Side-chain replacements in a minibinder against a Flavobacteriales DUF1905 protein

The surface this binder covers on the DUF1905 domain-containing protein from Flavobacteriales has two parts. One is a helical face, where leucine, isoleucine and phenylalanine side chains lie among lysines and arginines. The other is a neighbouring stretch of strands and loops. The binder has 65 residues in three helices: the second lies along the helical face, the third spans both parts, and the first meets a target loop. All structures here are computed, and every statement about binding rests on a prediction, not a measurement.

Target sequence: MLFQAEILSFGENNLGYGPYFVIPTDLVEAHLKTTTTKRVKCTLNNSLTIDRAISLKDTMYYILINQPILKTLGVSFGDTIEVQLIADASKYGVEITDEMTEVLYQDPEGSTLFHKLTPGKQRTLILLINKIKSTQLRIEKSFVILEHLKKQNGKLDFEQLNEDFKKARSTTKF

Starting binder sequence: QTFEEYLKNFLKKLEGQSIIDLAEMLFKFLYSFASELEEEEGEEVNVQEILEFIFLVTMENEKDF

Predicted structure:
Amino acid sequence: MLFQAEILSFGENNLGYGPYFVIPTDLVEAHLKTTTTKRVKCTLNNSLTIDRAISLKDTMYYILINQPILKTLGVSFGDTIEVQLIADASKYGVEITDEMTEVLYQDPEGSTLFHKLTPGKQRTLILLINKIKSTQLRIEKSFVILEHLKKQNGKLDFEQLNEDFKKARSTTKF
Amino acid sequence: QTFEEYLKNFLKKLEGQSIIDLAEMLFKFLYSFASELEEEEGEEVNVQEILEFIFLVTMENEKDF
């Protein structure tokens, strides 16, 4: 779908990343008739593509953006941008690193537990690994995540996962 | 700012919202993860990235948690 949208702010009650834009309701309804996913690849001003979900607040469909995106586009609040949305049918709705993909391949038991998590939890863990620059750390922390799921009977416990990361760091002096 | 100052300011913006418990848990987790990564890779903790991540999770994936 293709449309123009104004860059808006949620005002003082948002989390400080308040840039968003509204999607015309008719376009969202037409989109959802052809797909079961709210995830989209969103191309802005024919120059920047981002991965987002179509969100709903009351009767308003919208997509979240951020200040770095505005800077990259050279636009401000109140400006109009051109938006192209395409359904994102990719496995996770976000890019996954080669390191995490290989770890999931090498550990079938851990991979099974990871894929039984909700899609949101899967994306969260993938995005955590994506923030790491070191190939070695991506591999190590990916294994920690899978061992955590095995020890927790397939349940993601963020407090325990932090402890698991800390323990692995103290034992990686081989 | 300190972790406690960032957390207080963040929770104040969420006052009265149903997502506050999930958002608090995610902030604590992500701040700890970023602090460990700062020691491992030398990248400073970026609170704005943490807030962006929480905002996306709470607005896009609320029912997945």

Each step makes one or more replacements in the baseline, meaning the best design so far, and is judged against it.

We begin with E to D at position 36 in the second helix, where the glutamate rests against target K166 and forms a salt bridge with R169. The modelled interaction hardly changes, and the baseline stays. D36 pairs with both target residues, and binder S32 gains a hydrogen bond to target K166, so a shorter acid seems to serve equally well.

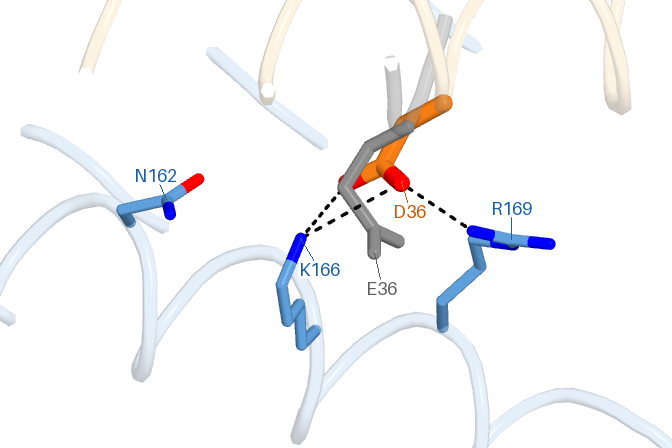
E to D at position 36 near target N162, K166 and R169, with the old side chain gray, the new one orange and target residues blue. Throughout, dashed lines are the polar contacts of just the one model drawn; the text follows the consensus of the predictions, so the two can differ.

Step two combines E to L at position 41 with M to E at position 59. Binder E41 hydrogen-bonds to the backbone of target K133 and S134, while M59, in the third helix, touches target L64. The modelled interaction gets much weaker, and no reliable pose emerges. Leucine cannot make those hydrogen bonds, and glutamate is a poor partner for a leucine, so either replacement could be responsible.

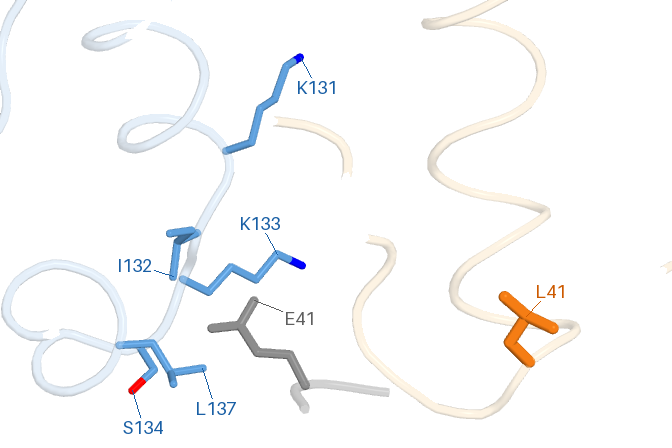
E to L at position 41, laid onto the earlier pose beside target I132, K133, S134 and L137.

Next come E to F at position 36 and E to Y at position 40. These glutamates form salt bridges with target R169 and K141 respectively. The result is a far weaker modelled interaction, with the binder's placement uncertain. Trading two acids for bulky rings probably suits this basic patch poorly, though their effects cannot be separated.

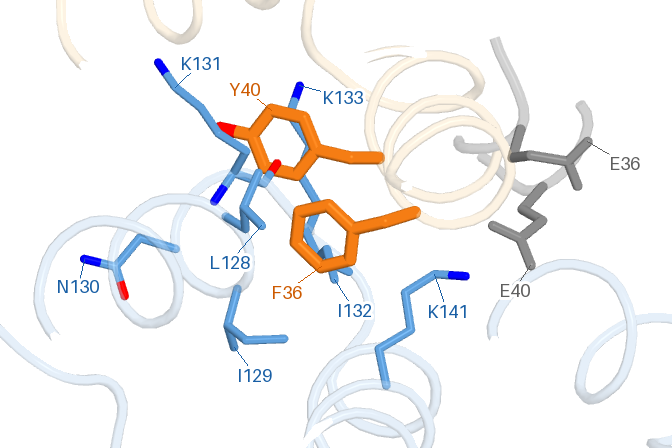
E to F at position 36 and E to Y at position 40, laid onto the earlier pose with target L128, K131, I132 and K141.

Step four pairs L to W at position 37 with E to L at position 41. Both original side chains touch target I132, and E41 also holds the adjoining backbone. The modelled interaction weakens. W37 lies against target K131, L41 keeps only target L137, and the salt bridges from binder E40 and E43 disappear. The loss of polar contacts around the end of the second helix is a plausible cause.

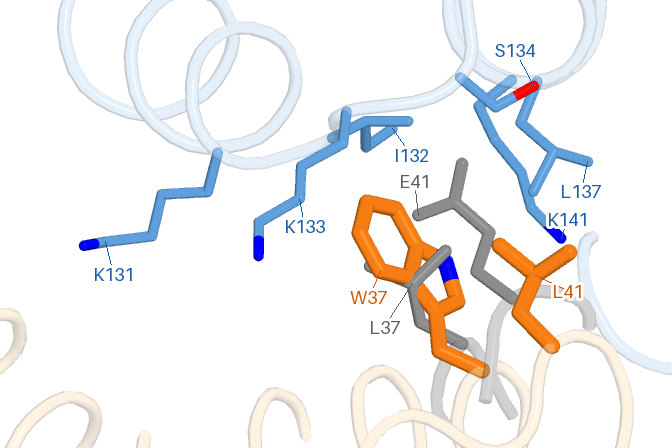
L to W at position 37 and E to L at position 41, with target K131, I132, K133 and L137.

Step five makes I to E at position 20, F to N at position 33 and E to K at position 39. I20 has no lasting target contact, F33 sits among target L128, I132, K141 and F165, and E39 pairs with target R169. Here the modelled interaction becomes much weaker. The binder shifts, N33 only hydrogen-bonds to target K141, K39 finds no partner, and binder F29 leaves target F158 and L161. Removing a large hydrophobic ring and reversing a charge may both contribute.

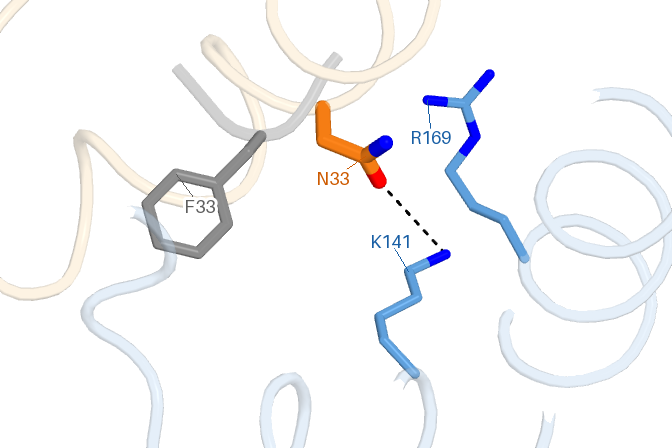
F to N at position 33, with the old binder laid onto the new pose near target K141 and R169.

In the third helix, step six makes E to D at position 52 and F to R at position 55. E52 forms a salt bridge with target R52 and a hydrogen bond with N66, and F55 leans on target L64. The modelled interaction gets stronger, and both replacements enter the baseline. D52 only grazes the target, but R55 lies against target L15 and G18 and hydrogen-bonds to the backbone of G18 and I65. Arginine's long reach to backbone carbonyls is an attractive explanation, although this step does not isolate it.

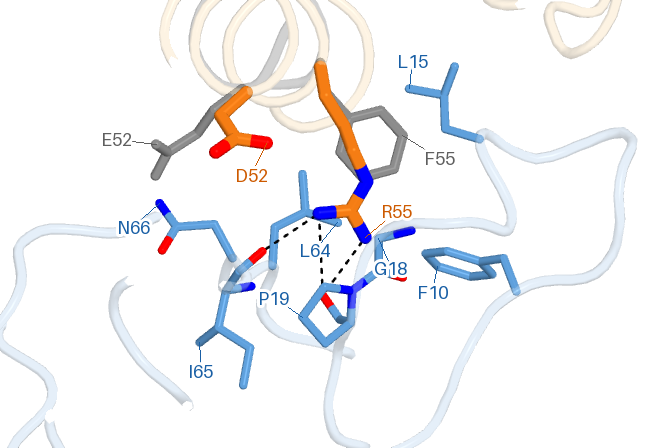
E to D at position 52 and F to R at position 55, with target L15, G18, L64, I65 and N66.

Step seven brings K to F at position 13, M to K at position 25 and E to D at position 60. K13 touches target L15 and Y17, M25 touches target F158, and E60 pairs with target R39 while hydrogen-bonding to the backbone of A53. This gives a weaker modelled interaction. F13 still meets target Y17, but K25 loses its contact, and D60 keeps the salt bridge without the backbone bond. Either loss might account for the decline.

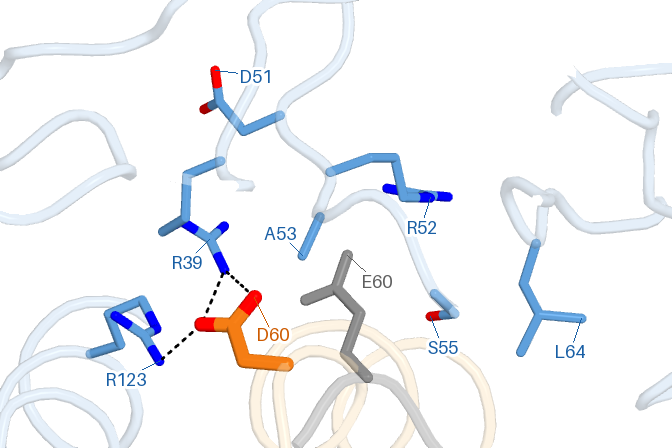
E to D at position 60, with target R39, R52 and A53.

The next variant carries E to K at position 15, F to N at position 33 and E to F at position 41. E15 is a loop residue with no regular partner, F33 sits in the target's hydrophobic cluster, and E41 bonds to the backbone of target K133 and S134. The modelled interaction weakens sharply, leaving no trustworthy pose. I suspect positions 33 and 41, since both give up the chemistry behind their contacts.

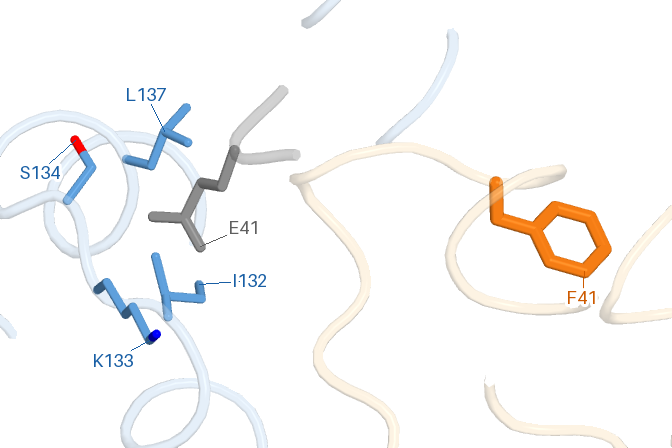
E to F at position 41, laid onto the earlier pose beside target I132, K133, S134 and L137.

Step nine is a single replacement, E to W at position 39, where the glutamate lies against target R169 and pairs with its charge. The modelled interaction is far weaker, and the binder cannot be placed with confidence. The cause could be the missing salt bridge, the bulk of the indole, or both.

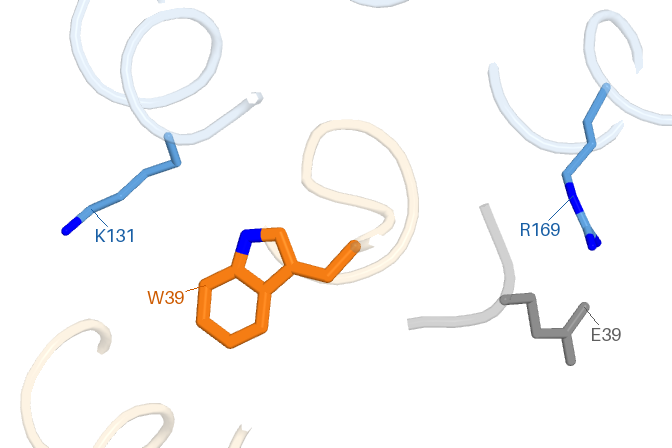
E to W at position 39, laid onto the earlier pose with target K131 and R169.

Step ten repeats E to D at position 36 on the present baseline, where the glutamate still meets target K166 and R169. The strength of the modelled interaction stays about level, and the replacement is not kept. Aspartate again pairs with both target residues, apparently an even trade.

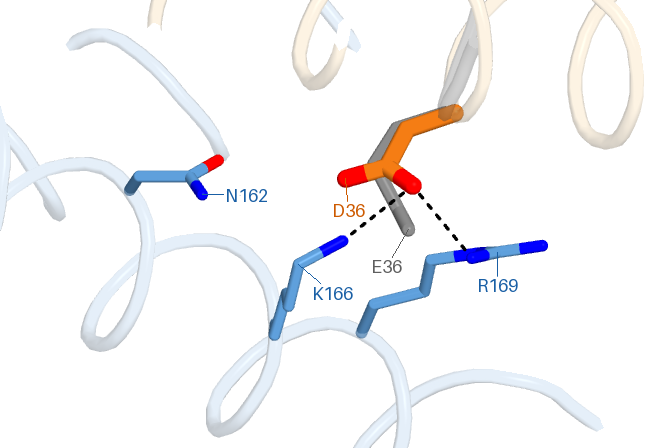
E to D at position 36, with target N162, K166 and R169.

One residue along, L to M at position 37 alters a side chain that rests on target I132. The modelled interaction is essentially unchanged, so leucine stays. Methionine keeps that contact and also reaches target K141, suggesting that either medium-sized hydrophobic side chain fits.

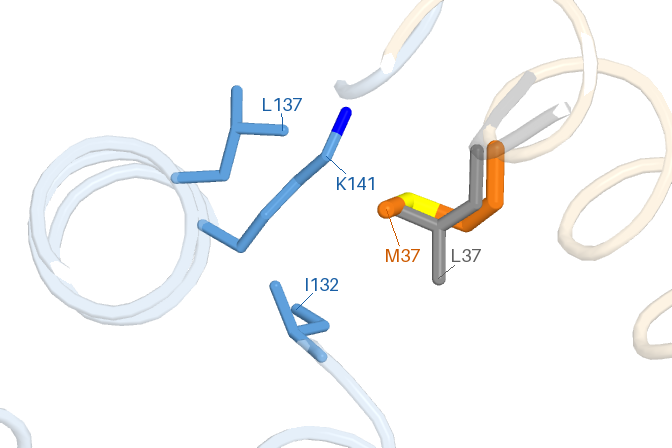
L to M at position 37, with target I132, L137 and K141.

Step twelve makes L to F at position 14, E to D at position 36 and E to M at position 38. L14 touches target L15, E36 meets target K166 and R169, and E38 has no persistent contact. The modelled interaction strengthens, and all three are carried forward. Neither F14 nor M38 holds the target, and D36 only brushes it. Elsewhere, binder L37 gains target K131 and binder F53 gains target L128 and K131, while the acids at 39 to 41 lose some packing. A small resettling may help, but the new side chains' own contacts do not explain the gain.

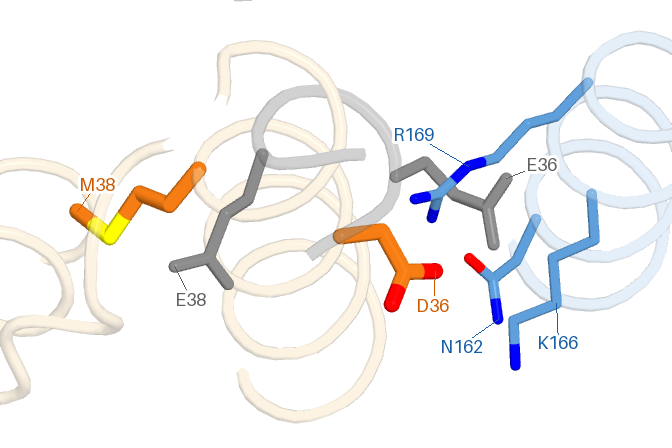
E to D at position 36 and E to M at position 38, with target N162, K166 and R169.

Now E to L at position 41 is made alone. The glutamate touches target K133 and L137 and hydrogen-bonds to the backbone of K133 and S134. The modelled interaction gets weaker. L41 lies against target S134 and L137 without those bonds, and binder E43 loses its salt bridge to target K133. Hydrophobic contact seems unable to stand in for a carboxylate here, consistent with every earlier variant that lacked this glutamate.

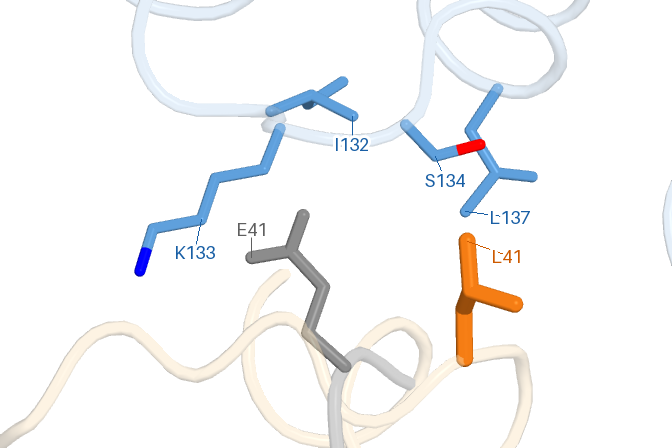
E to L at position 41, with target I132, K133, S134 and L137.

Step fourteen makes E to L at position 62, in the binder's tail, where the glutamate has no stable contact with the target. A stronger modelled interaction results, and L62 joins the baseline. The leucine finds no partner either, but binder F65 gains contact with target G120, and binder K63 no longer sits close to the like charge of target K38. The benefit is probably indirect, through how the tail lies.

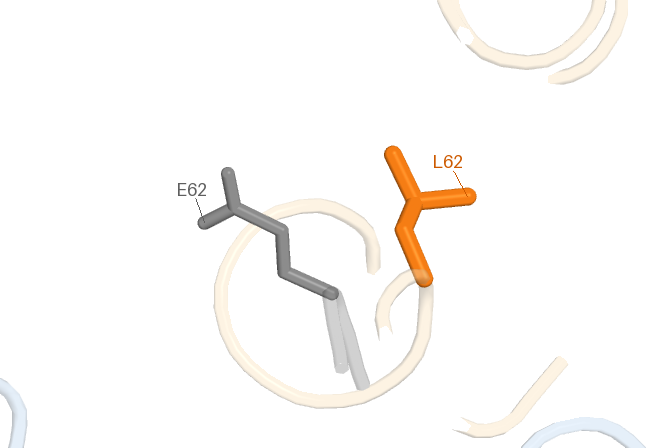
E to L at position 62, with no target residue close enough to be drawn.

Then comes D to E at position 36, where the aspartate only skims target K166 and R169. Little changes in the modelled interaction, and D36 remains. Glutamate makes equally marginal contact. The two acids again look interchangeable, which suggests that the gain in step twelve comes from position 14, position 38 or both.

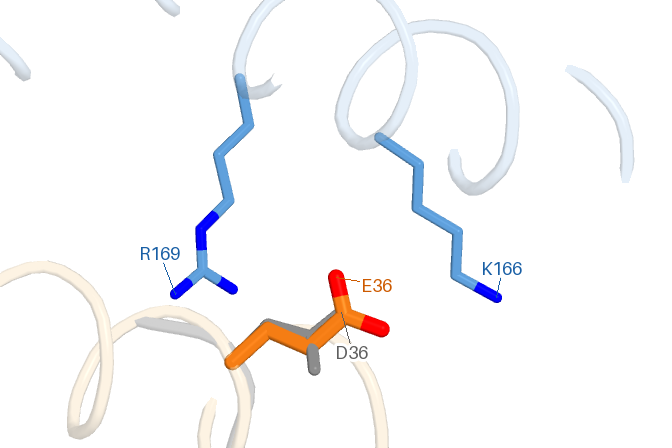
D to E at position 36, with the old binder laid onto the new pose near target K166 and R169.

Step sixteen combines Y to L at position 6 with L to M at position 37. Y6 makes no sustained target contact, while L37 touches target K131 and I132. The modelled interaction holds about steady, and neither is kept. L6 stays off the interface and M37 touches target I132 and K141, so methionine again appears tolerated without advantage.

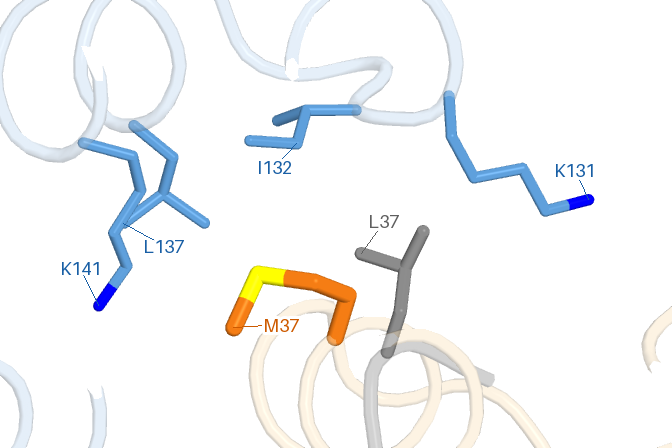
L to M at position 37, with target K131, I132, L137 and K141.

In step seventeen the replacement is R to Y at position 55. In this baseline the arginine lies against target Y17 and hydrogen-bonds to the backbone of G18. The modelled interaction comes out weaker. Tyrosine touches target G16 and makes no backbone bond. Together with step six, this suggests that the loop is better served by arginine's hydrogen-bond donors than by an aromatic ring.

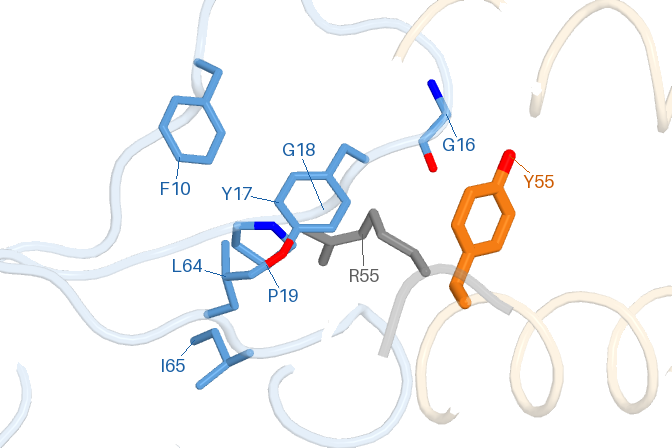
R to Y at position 55, with target G16, Y17 and G18.

A helical turn away, M to L at position 59 changes the side chain resting on target L64. The modelled interaction is about as strong as before, and methionine is retained. Leucine scarcely reaches target L64, so close packing here seems to matter little.

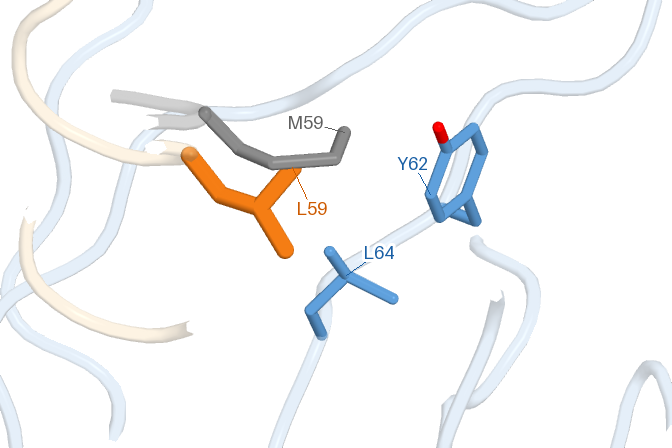
M to L at position 59, with target Y62 and L64.

Step nineteen makes L to D at position 37 and L to W at position 51. L37 lies against target K131 and I132, and L51 has no consistent target contact. The modelled interaction gets much weaker, with no dependable pose. A short acid beside target I132 may be costly, or tryptophan may disturb the binder's own helix packing; the pair leaves this open.

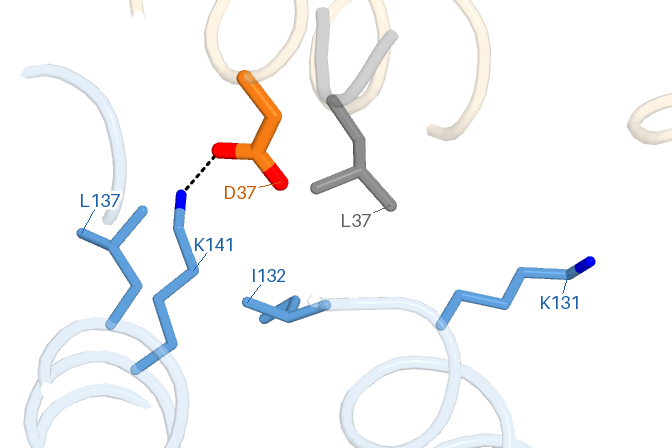
L to D at position 37, laid onto the earlier pose with target K131, I132, L137 and K141.

The best design overall is the baseline from step fourteen, with a confidently predicted interface and a modelled interaction far stronger than the starting design's. It carries L to F at position 14, E to D at 36, E to M at 38, E to D at 52, F to R at 55 and E to L at 62.

Final binder sequence: QTFEEYLKNFLKKFEGQSIIDLAEMLFKFLYSFASDLMEEEGEEVNVQEILDFIRLVTMENLKDF

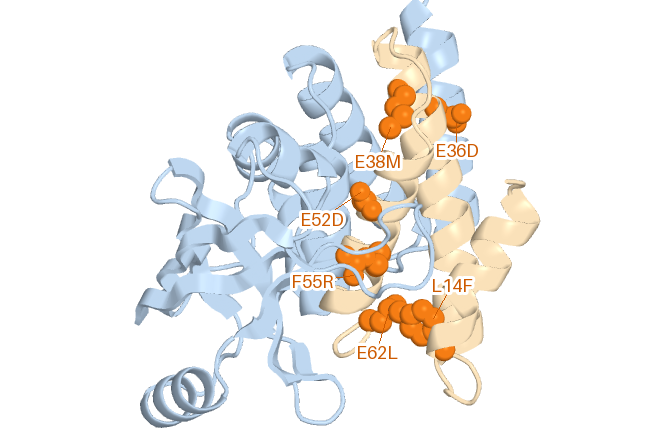
The whole final complex, with the target pale blue, the binder pale orange and the side chains that differ from the start as orange spheres.

For this target, the predictions favor a hydrophobic centre bordered by acids. Binder M25, L26, F29, F33, L37 and F53 cover the helical face around target L128, I132, F158 and F165, with leucine or methionine equally acceptable at 37. Around them, the predictions favor glutamate at 39 for target R169 and at 41 for the backbone of target K133 and S134, each supported by a single replacement. Binder E40, E43 and E60 add salt bridges, and either acid serves at 36. Arginine at 55 suits the backbone of the target loop at G18, and leucine is preferred to glutamate at 62, although it makes no direct contact.

The clearest things to avoid are tryptophan at 39, leucine at 41 and tyrosine at 55, each of which weakens the modelled interaction alone. Polar or charged side chains at 25, 33 and 37, and aromatic rings at 36 and 40, also look unfavorable, though that evidence comes only from combined replacements.